Interviewer: The target is major capsid protein 1 from Acidianus filamentous virus 1: MAKLNRKLRQDSTDRYKTKLYLWRNLGGLIPEDMAISVTESITADWKQYNDMMSKVRNETLDILKTNKVATEDYIGYIAFAEELAHQVWKNKNSSPDPNTANEASKTDLESKYSDVYGLDVTVLDAIYNAVIPIIMGGGS

The starting binder is an antibody Fv: VH: QVQLVQSGAEVKKPGASVKVSCKASGYTFTSYQMHWVRQAPGQGLEWMGYIDPKTGKTKYNEKFKGKATMTSDTSASTAYMELSSLRSDDTAVYYCARRTRSRSGLDYWGQGTTVTVSS VL: DIVMTQSPSTLSASVGDRVTITCKASQSVYKNLAWYQQKPGKAPKLLISDASTLQSGVPSRFSGSGSGTEFTLTISSLQPDDFATYFCQQSFGIPPTFGQGTKLEIK

Folding the sequences together gives this model.
């Protein structure tokens, strides 16, 4: 086992736990005592986002298995996939040119996770090319 | 400007070892993975593995684990591949090639090193 | 291993012809596909990255398309310099694998 450096593990774990908490609490666990109409609107948005992220995670796990990635490195690659998916989702919904914005996000995040956290750029690139169609769909 | 220059052709007997060098110039050596690809006579291309010069991490095609050892010397901007316990079916041209930084593909290749194994 | 199958294995064509070479993957490789040109005695040269992105310095008569399991390389008007062997390579899964090659010959 190739190991992530100590900083990446700490950063990834904290971010990952935070995202898992939000995912669980908004993707299907809504307090019954919240206002129904406002809660239903917020819940629908979070459910759509959580469904997208679940698909991203599942595809990422398959890619990690296909590339025989060591289990201890999974956290870093999942963190990359989630951060990338969030940026691509924002680009799709906010950018006048999502394709150019996605290329910039790719360059930024692949450099960060490869140069700073020591992850394999070939696996990061495979994840990128799998994440894009999940979020952009057939009509980017 | 980017250039990969490999060591010269080698003729070896079965059981010997060979170490092929690949000197890089014209770019920041530690910023790109260095891959190794072989081509047996009249055959297609076969990926052997890579080294990341920044971290020293390697990844091998399972077919070549125990056969090939990939190293680098960052102060010399040079990657190495050593083949051990040579057999006649190791006769091939061996290429080093740099991976693109942000897309699929190997964008710069060395000229190739012919290794011939014969008794 | 992900198997890459090229067709045809050999292609005879004349200068000026439109040529299409196909590459099929045994499972989805998304857009993680590159195309290379190799002339006898020379190293391969990267033509196309990420299925469709033309490498700098490669003539615009070359184009790539496809994603998932099927990919094509097209040469819109064949030139004398284009007679060579062409390889696809997937880099989605380890080991990255090459197609068996397509030899493009003068008719």
């Amino acid at each position: 086992m190739a190991k992530l450096n100590r900083k990446l593990r700490q950063d990834s774990t904290d971010r990952y736990k935070t995202k898992l908490y939000l995912w669980r609490n908004l993707g299907g666990l809504i307090p019954e005592d919240m206002a129904i109409s406002v809660t239903e609107s917020i819940t629908a948005d979070w459910k759509q986002y959580n469904d997208m992220m679940s698909k991203v995670r599942n595809e990422t796990l398959d890619i990690l298995k296909t590339n025989k990635v060591a289990t201890e490195d999974y956290i870093g690659y999942i963190a990359f996939a989630e951060e990338l998916a969030h940026q691509v989702w924002k680009n799709k919904n906010s950018s006048p040119d999502p394709n150019t914005a996605n290329e910039a996000s790719k360059t930024d995040l692949e450099s960060k996770y490869s140069d700073v956290y020591g992850l394999d750029v070939t696996v990061l690139d495979a994840i990128y090319n799998a994440v894009i169609p999940i979020i952009m769909g057939g009509g980017s | 400007q980017v250039q990969l220059v490999q060591s010269g052709a080698e003729v070896k007997k079965p059981g010997a070892s060979v170490k092929v060098s690949c000197k890089a110039s014209g770019y920041t050596f530690t910023s790109y993975q260095m891959h190794w690809v072989r081509q047996a006579p009249g055959q297609g291309l076969e990926w052997m593995g890579y080294i990341d010069p920044k971290t020293g991490k390697t990844k091998y095609n399972e077919k070549f684990k125990g056969k090939a050892t990939m190293t680098s010397d960052t102060s010399a901007s040079t990657a190495y591949m050593e083949l051990s316990s040579l057999r006649s079916d190791d006769t091939a041209v061996y290429y080093c090639a740099r991976r693109t930084r942000s897309r699929s593909g190997l964008d710069y290749w060395g000229q190739g090193t012919t290794v011939t194994v014969s008794s | 291993d992900i198997v890459m199958t090229q067709s045809p294995s050999t292609l005879s064509a004349s200068v000026g012809d439109r040529v299409t070479i196909t590459c099929k993957a045994s499972q989805s490789v998304y857009k993680n596909l590159a195309w290379y040109q190799q002339k006898p005695g020379k190293a391969p040269k990267l033509l196309i990255s990420d299925a469709s992105t033309l490498q700098s310095g490669v003539p615009s008569r070359f184009s790539g398309s496809g994603s998932g399991t099927e990919f094509t390389l097209t040469i819109s008007s064949l030139q004398p310099d284009d007679f060579a062997t062409y390889f696809c390579q997937q880099s989605f899964g380890i080991p990255p694998t090459f197609g068996q090659g397509t030899k493009l010959e003068i008719k």

Where does it sit?

Designer: On a mostly helical surface rich in acidic residues, including E103, D115, D120 and D125, with nonpolar footholds such as I63, V121 and A126. Binder residues carry VH or VL, bare residues belong to the target, and numbering runs sequentially along each chain. VH brings lysines and arginines to those acids, while VL mainly covers the regions around N67 and N129. Every structure and outcome we discuss comes from computation, with nothing measured. Each variant is compared with the reference, the best design so far.

Interviewer: What happens with VH Q33E and VL G93F together?

Designer: The variant scores far below the starting design. In CDR-H1, glutamine hydrogen-bonds to D120, whereas glutamate puts a negative charge beside that acid. In CDR-L3, phenylalanine rests against T66, which glycine only grazes. The salt bridges from VH K54 to D115 and VH K59 to D120 also disappear. Repulsion and crowding are both plausible, but this pair cannot separate them.

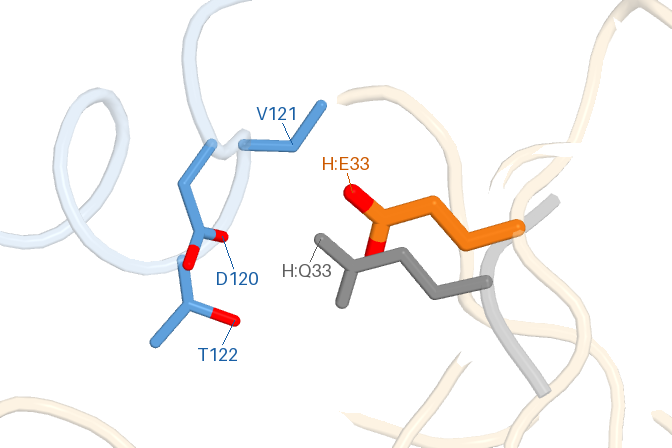
VH Q33E beside D120, V121 and T122, with the old side chain gray, the new one orange and target residues blue. Here and below, any dashes link polar atoms that lie close in one sampled model; a bond that most other predictions lack is treated as absent in the text.

Interviewer: And VH R99L with VH R103W, in CDR-H3?

Designer: Predicted affinity falls sharply. In the reference, VH R99 forms a salt bridge with D125, and VH R103 another with E103. The hydrophobic replacements can make neither, and the Fv can no longer be placed reliably. Lost charge pairing is a likely cause, though neither substitution can be blamed individually.

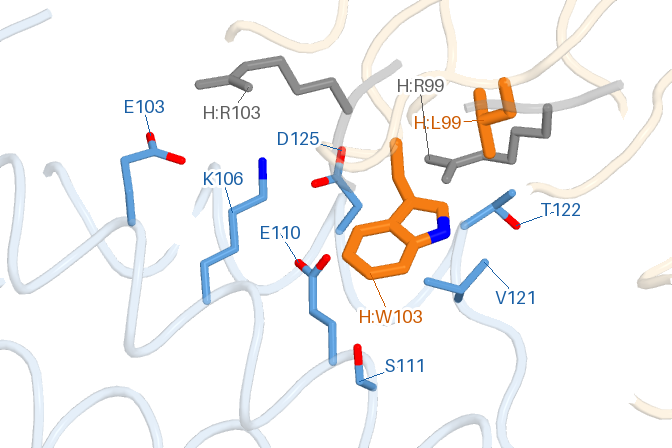
VH R99L and VH R103W, with target residues including E103 and D125.

Interviewer: How about VL T53R with VL F92Y?

Designer: This pair comes out ahead in the prediction and becomes the reference. In CDR-L2, threonine has no consistent partner, while the longer, positive arginine forms a salt bridge with E103. In CDR-L3, tyrosine keeps the packing against I63 and the backbone hydrogen bond to N67, but trades A126 for T66. An unfavorable approach between VL D50 and D125 also goes away.

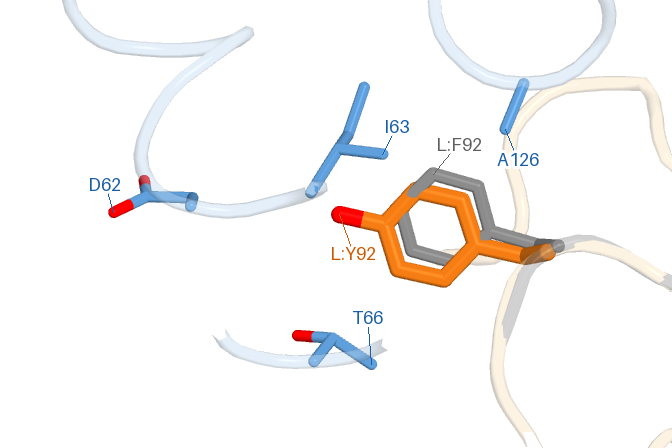
VL F92Y among target residues D62, I63, T66 and A126.

Interviewer: What does the reversal, VL Y92F, do?

Designer: It scores about level, so the reference keeps tyrosine. Phenylalanine returns to A126 and retains the I63 and N67 contacts. Either ring serves here, which points to VL T53R as the source of the preceding gain.

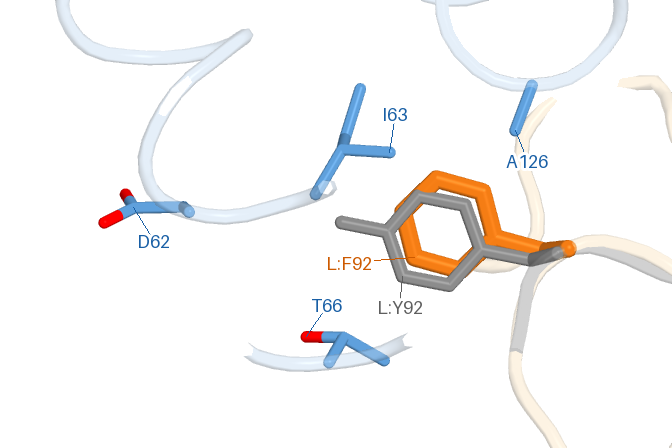
VL Y92F with target residues D62, I63, T66 and A126.

Interviewer: And the same exchange in CDR-L1, VL Y30F?

Designer: Predicted affinity is essentially unchanged, and the reference stands. Removing the hydroxyl removes a hydrogen bond to E59, but the ring still lies against N129, A130 and P133. That bond seems dispensable. Elsewhere, VH K57 lets go of the G118 backbone and VH K59 loses its bridge to D120, without evident cost.

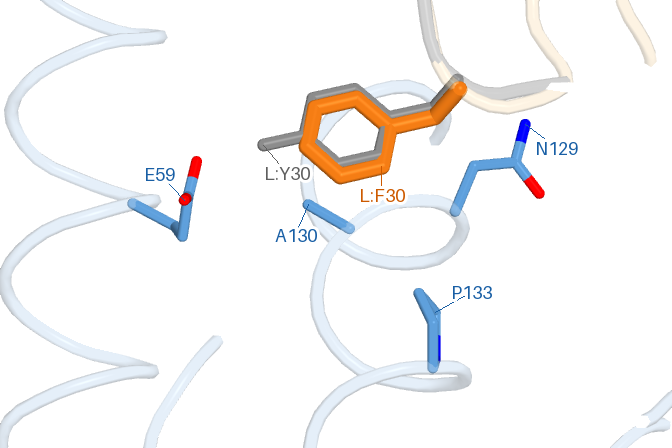
VL Y30F near target residues E59, N129, A130 and P133.

Interviewer: What about VH D52N, in CDR-H2?

Designer: It scores slightly above the reference and is carried forward. Neither side chain consistently touches the target, although VL K31 gains a hydrogen bond to the S140 backbone. Shedding a negative charge may help against an acidic surface, but no direct contact explains the small gain.

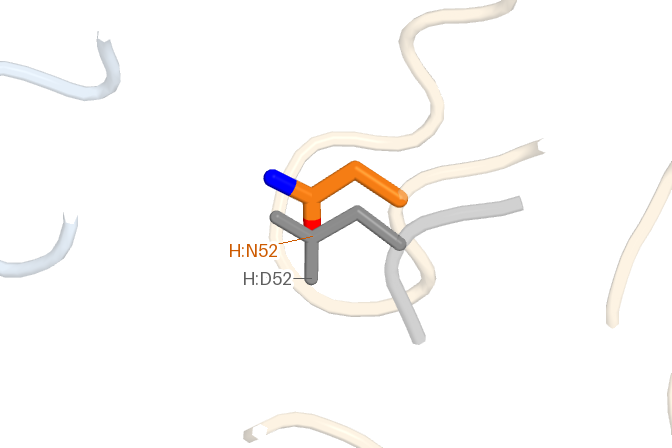
VH D52N, with no target residue close enough to draw.

Interviewer: How does VH S104H fare?

Designer: It comes out behind in the prediction. At this CDR-H3 position, serine and histidine both just brush D125. VL Y30 loses its packing with P133 and VL K31 its bond to S140, while VH gains contacts elsewhere. The larger ring may shift the fit, but the cause is unclear.

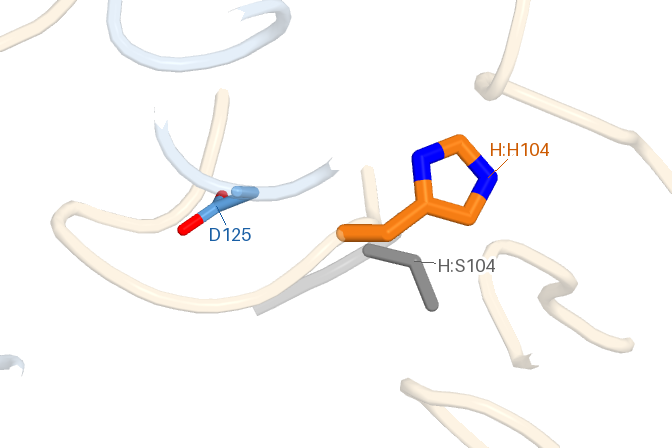
VH S104H beside target residue D125.

Interviewer: And VL S91H, in CDR-L3?

Designer: Predicted affinity falls. Serine skims T122, and histidine adds only a glancing contact with A126. Meanwhile, the salt bridges from VH K59 to D120 and VH R101 to D115 are lost, despite new VH hydrogen bonds to T122. The added bulk appears to disturb the interface without finding a useful partner.

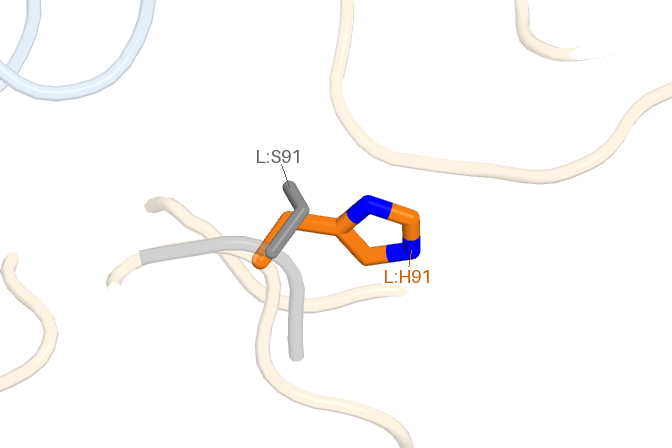
VL S91H, with no target residue near enough to be shown.

Interviewer: Suppose VL N32F is combined with VL G93Q?

Designer: That scores far below the reference, with no dependable model of the complex. VL N32, in CDR-L1, normally hydrogen-bonds to N129, which a phenylalanine side chain cannot do. Glutamine adds bulk where glycine sits close to T66 and N67. Either substitution, or both, could be responsible.

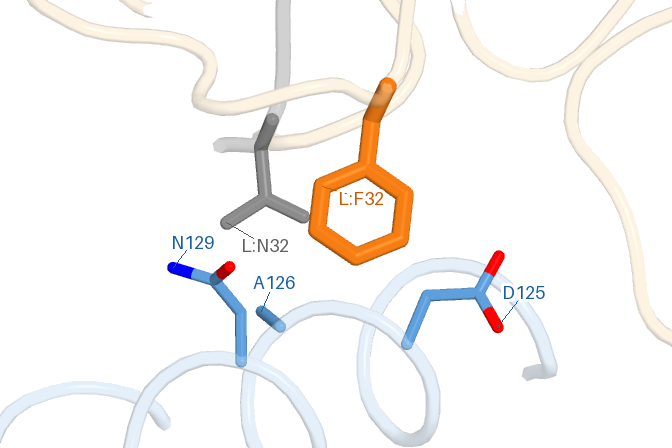
VL N32F with target residues D125, A126 and N129.

Interviewer: What does VH K59L do alone?

Designer: Predicted affinity falls steeply, and no convincing arrangement of the complex emerges. This CDR-H2 lysine pairs with D120 and hydrogen-bonds to the N67 backbone, and leucine can do neither. Since VL Y30F loses that salt bridge harmlessly, the bridge alone is an incomplete explanation. Lysine's reach, polarity and overall charge may all contribute.

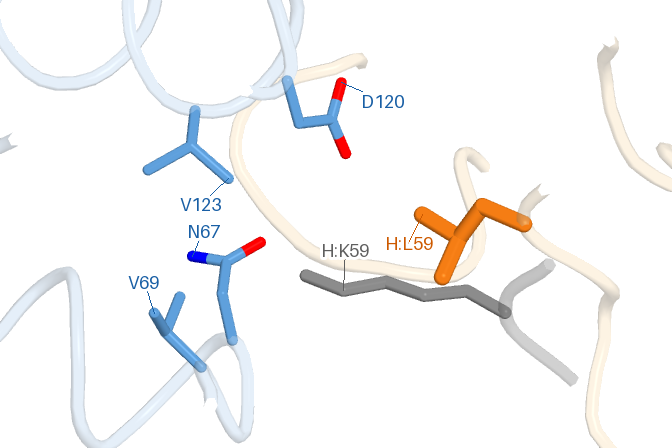
VH K59L amid target residues N67, V69, D120 and V123.

Interviewer: And VL G93F by itself?

Designer: It comes out far behind in the prediction. The ring turns a faint contact with T66 into packing, but VH K59 loses both N67 and D120, and VH R99 no longer rests on T122. So this substitution is damaging without VH Q33E, whose own effect remains unknown.

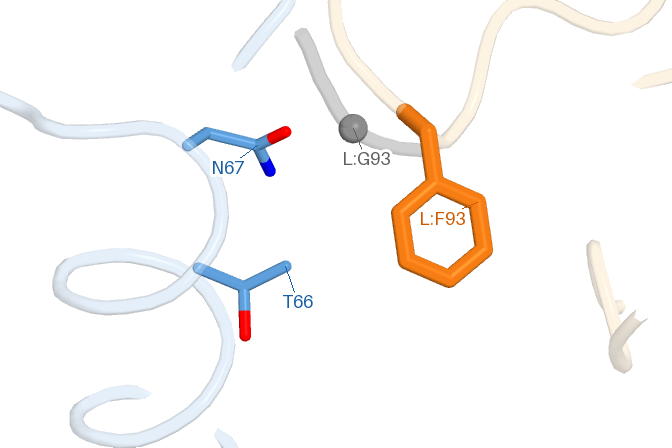
VL G93F next to target residues T66 and N67.

Interviewer: What about a more polar ring there, VL G93H?

Designer: It also scores far below the reference. Histidine meets T66 as phenylalanine does, and the same VH contacts vanish, although VH K59 finds the K68 backbone instead. Different rings giving such similar results suggest that this position needs glycine's small size or backbone freedom.

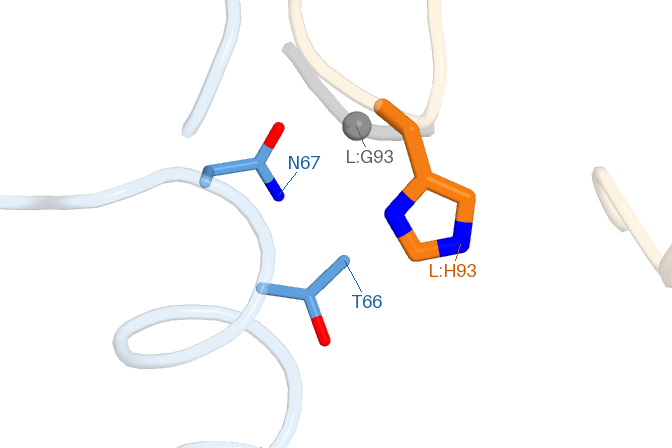
VL G93H next to target residues T66 and N67.

Interviewer: How does VH R99Y compare?

Designer: Predicted affinity rises, making this the new reference. Arginine lies against T122 and forms a salt bridge with D125. Tyrosine keeps D125 through a hydrogen bond and covers both V121 and T122. VL D50 also gains a bond to N129, while VL K31 loses S140. The ring plausibly fills the space better while still offering the acid a partner.

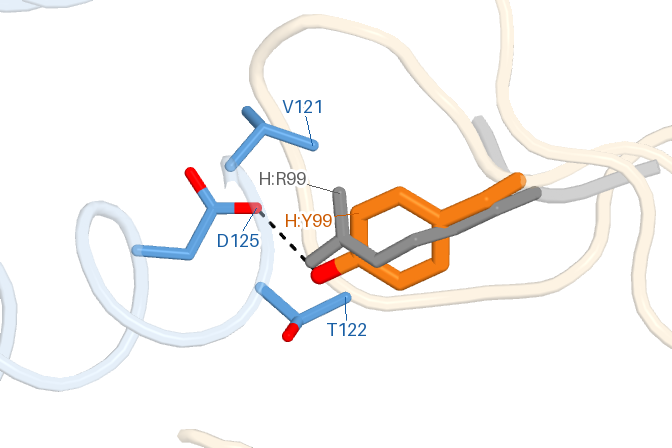
VH R99Y with target residues V121, T122 and D125.

Interviewer: What about VH K59Y together with VL Y92M?

Designer: The prediction puts that variant far behind. Tyrosine exchanges the D120 salt bridge for packing and a hydrogen bond with K68. Methionine keeps T66 and the backbone bond to N67, but gives up I63. VH Q33 also loses D120. New contacts elsewhere evidently fail to compensate, and the substitutions' separate effects are unresolved.

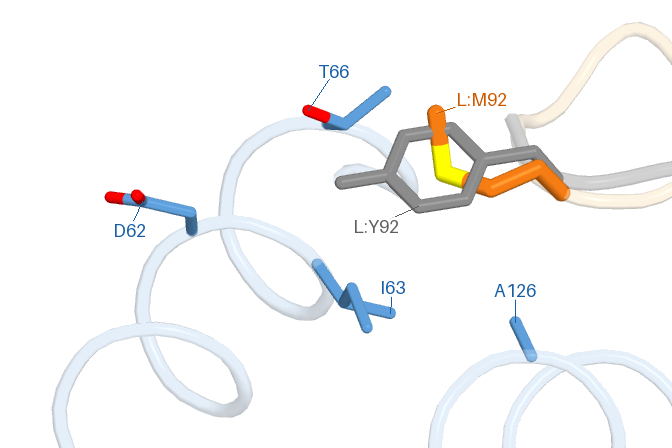
VL Y92M among target residues D62, I63, T66 and A126.

Interviewer: And VL K31H, in CDR-L1?

Designer: It scores below the reference. Both side chains make only marginal contact with N129, and VH K57 regains its bond to the G118 backbone, so the contacts do not explain the decline. Losing positive charge near an acidic target is one possibility.

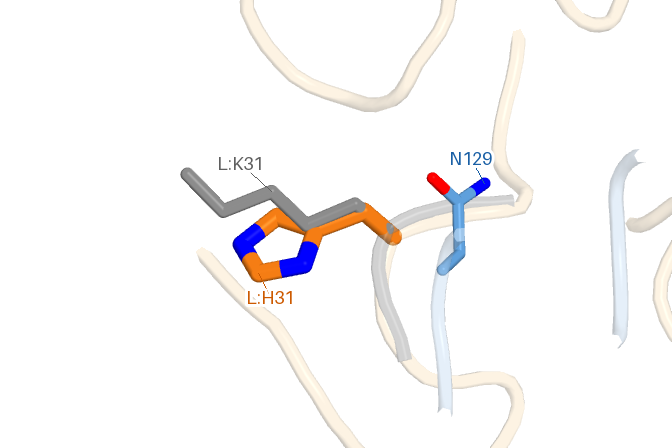
VL K31H beside target residue N129.

Interviewer: What happens with VH Y99K and VH S102Y?

Designer: They score about even with the reference, which stays in place. Lysine forms a salt bridge with D125 but gives up the packing against V121 and T122. Further along CDR-H3, tyrosine retains serine's backbone bond to K106 and adds packing with T107, E110 and S111. A loss and a gain may cancel, though neither substitution is seen alone.

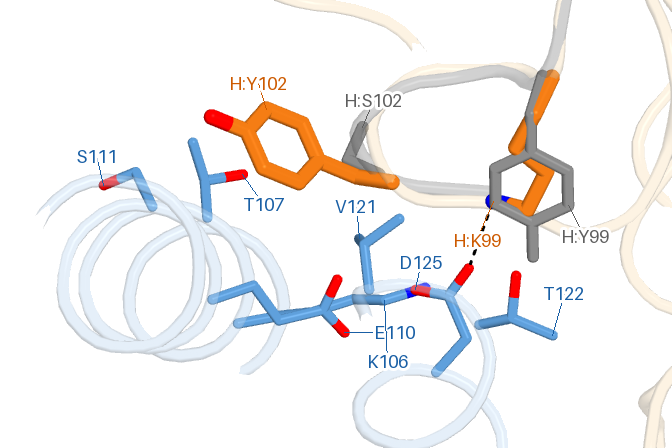
VH Y99K and VH S102Y, with target residues including K106, T107, E110, S111 and D125.

Interviewer: Which design is best overall?

Designer: The one carrying VH D52N, VH R99Y, VL T53R and VL F92Y. It scores far above the start, with a confidently predicted interface. Its sequence is: VH: QVQLVQSGAEVKKPGASVKVSCKASGYTFTSYQMHWVRQAPGQGLEWMGYINPKTGKTKYNEKFKGKATMTSDTSASTAYMELSSLRSDDTAVYYCARYTRSRSGLDYWGQGTTVTVSS VL: DIVMTQSPSTLSASVGDRVTITCKASQSVYKNLAWYQQKPGKAPKLLISDASRLQSGVPSRFSGSGSGTEFTLTISSLQPDDFATYFCQQSYGIPPTFGQGTKLEIK

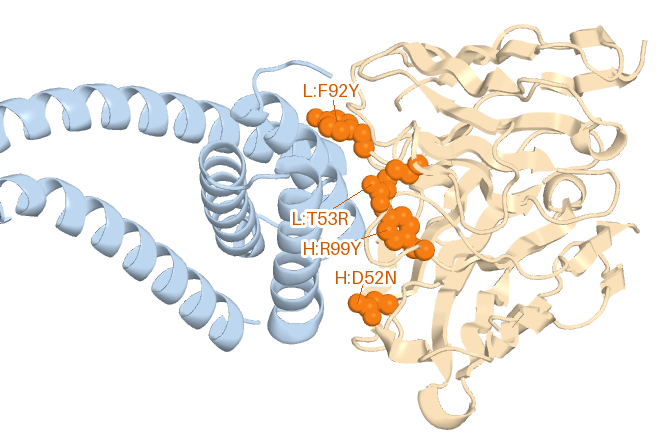
The final complex, with the target pale blue, the binder pale orange and side chains that differ from the start as orange spheres.

Interviewer: So what does this target want from a binder?

Designer: The predictions favor positive charges or hydrogen-bond donors facing its acids: VL R53 at E103, VH R101 at D115, and VH K59, VH Q33 and VH Y50 around D120. At D125 they prefer VH Y99, which combines a hydrogen bond with ring packing, over arginine. Either phenylalanine or tyrosine suits VL positions 30 and 92, and VL N32 supplies a polar partner for N129.

They also favor keeping glycine at VL position 93 and lysine at VH position 59 and VL position 31, and avoiding histidine in place of VL S91 or VH S104. A small residue that scarcely meets the target does not necessarily mark room for a larger one.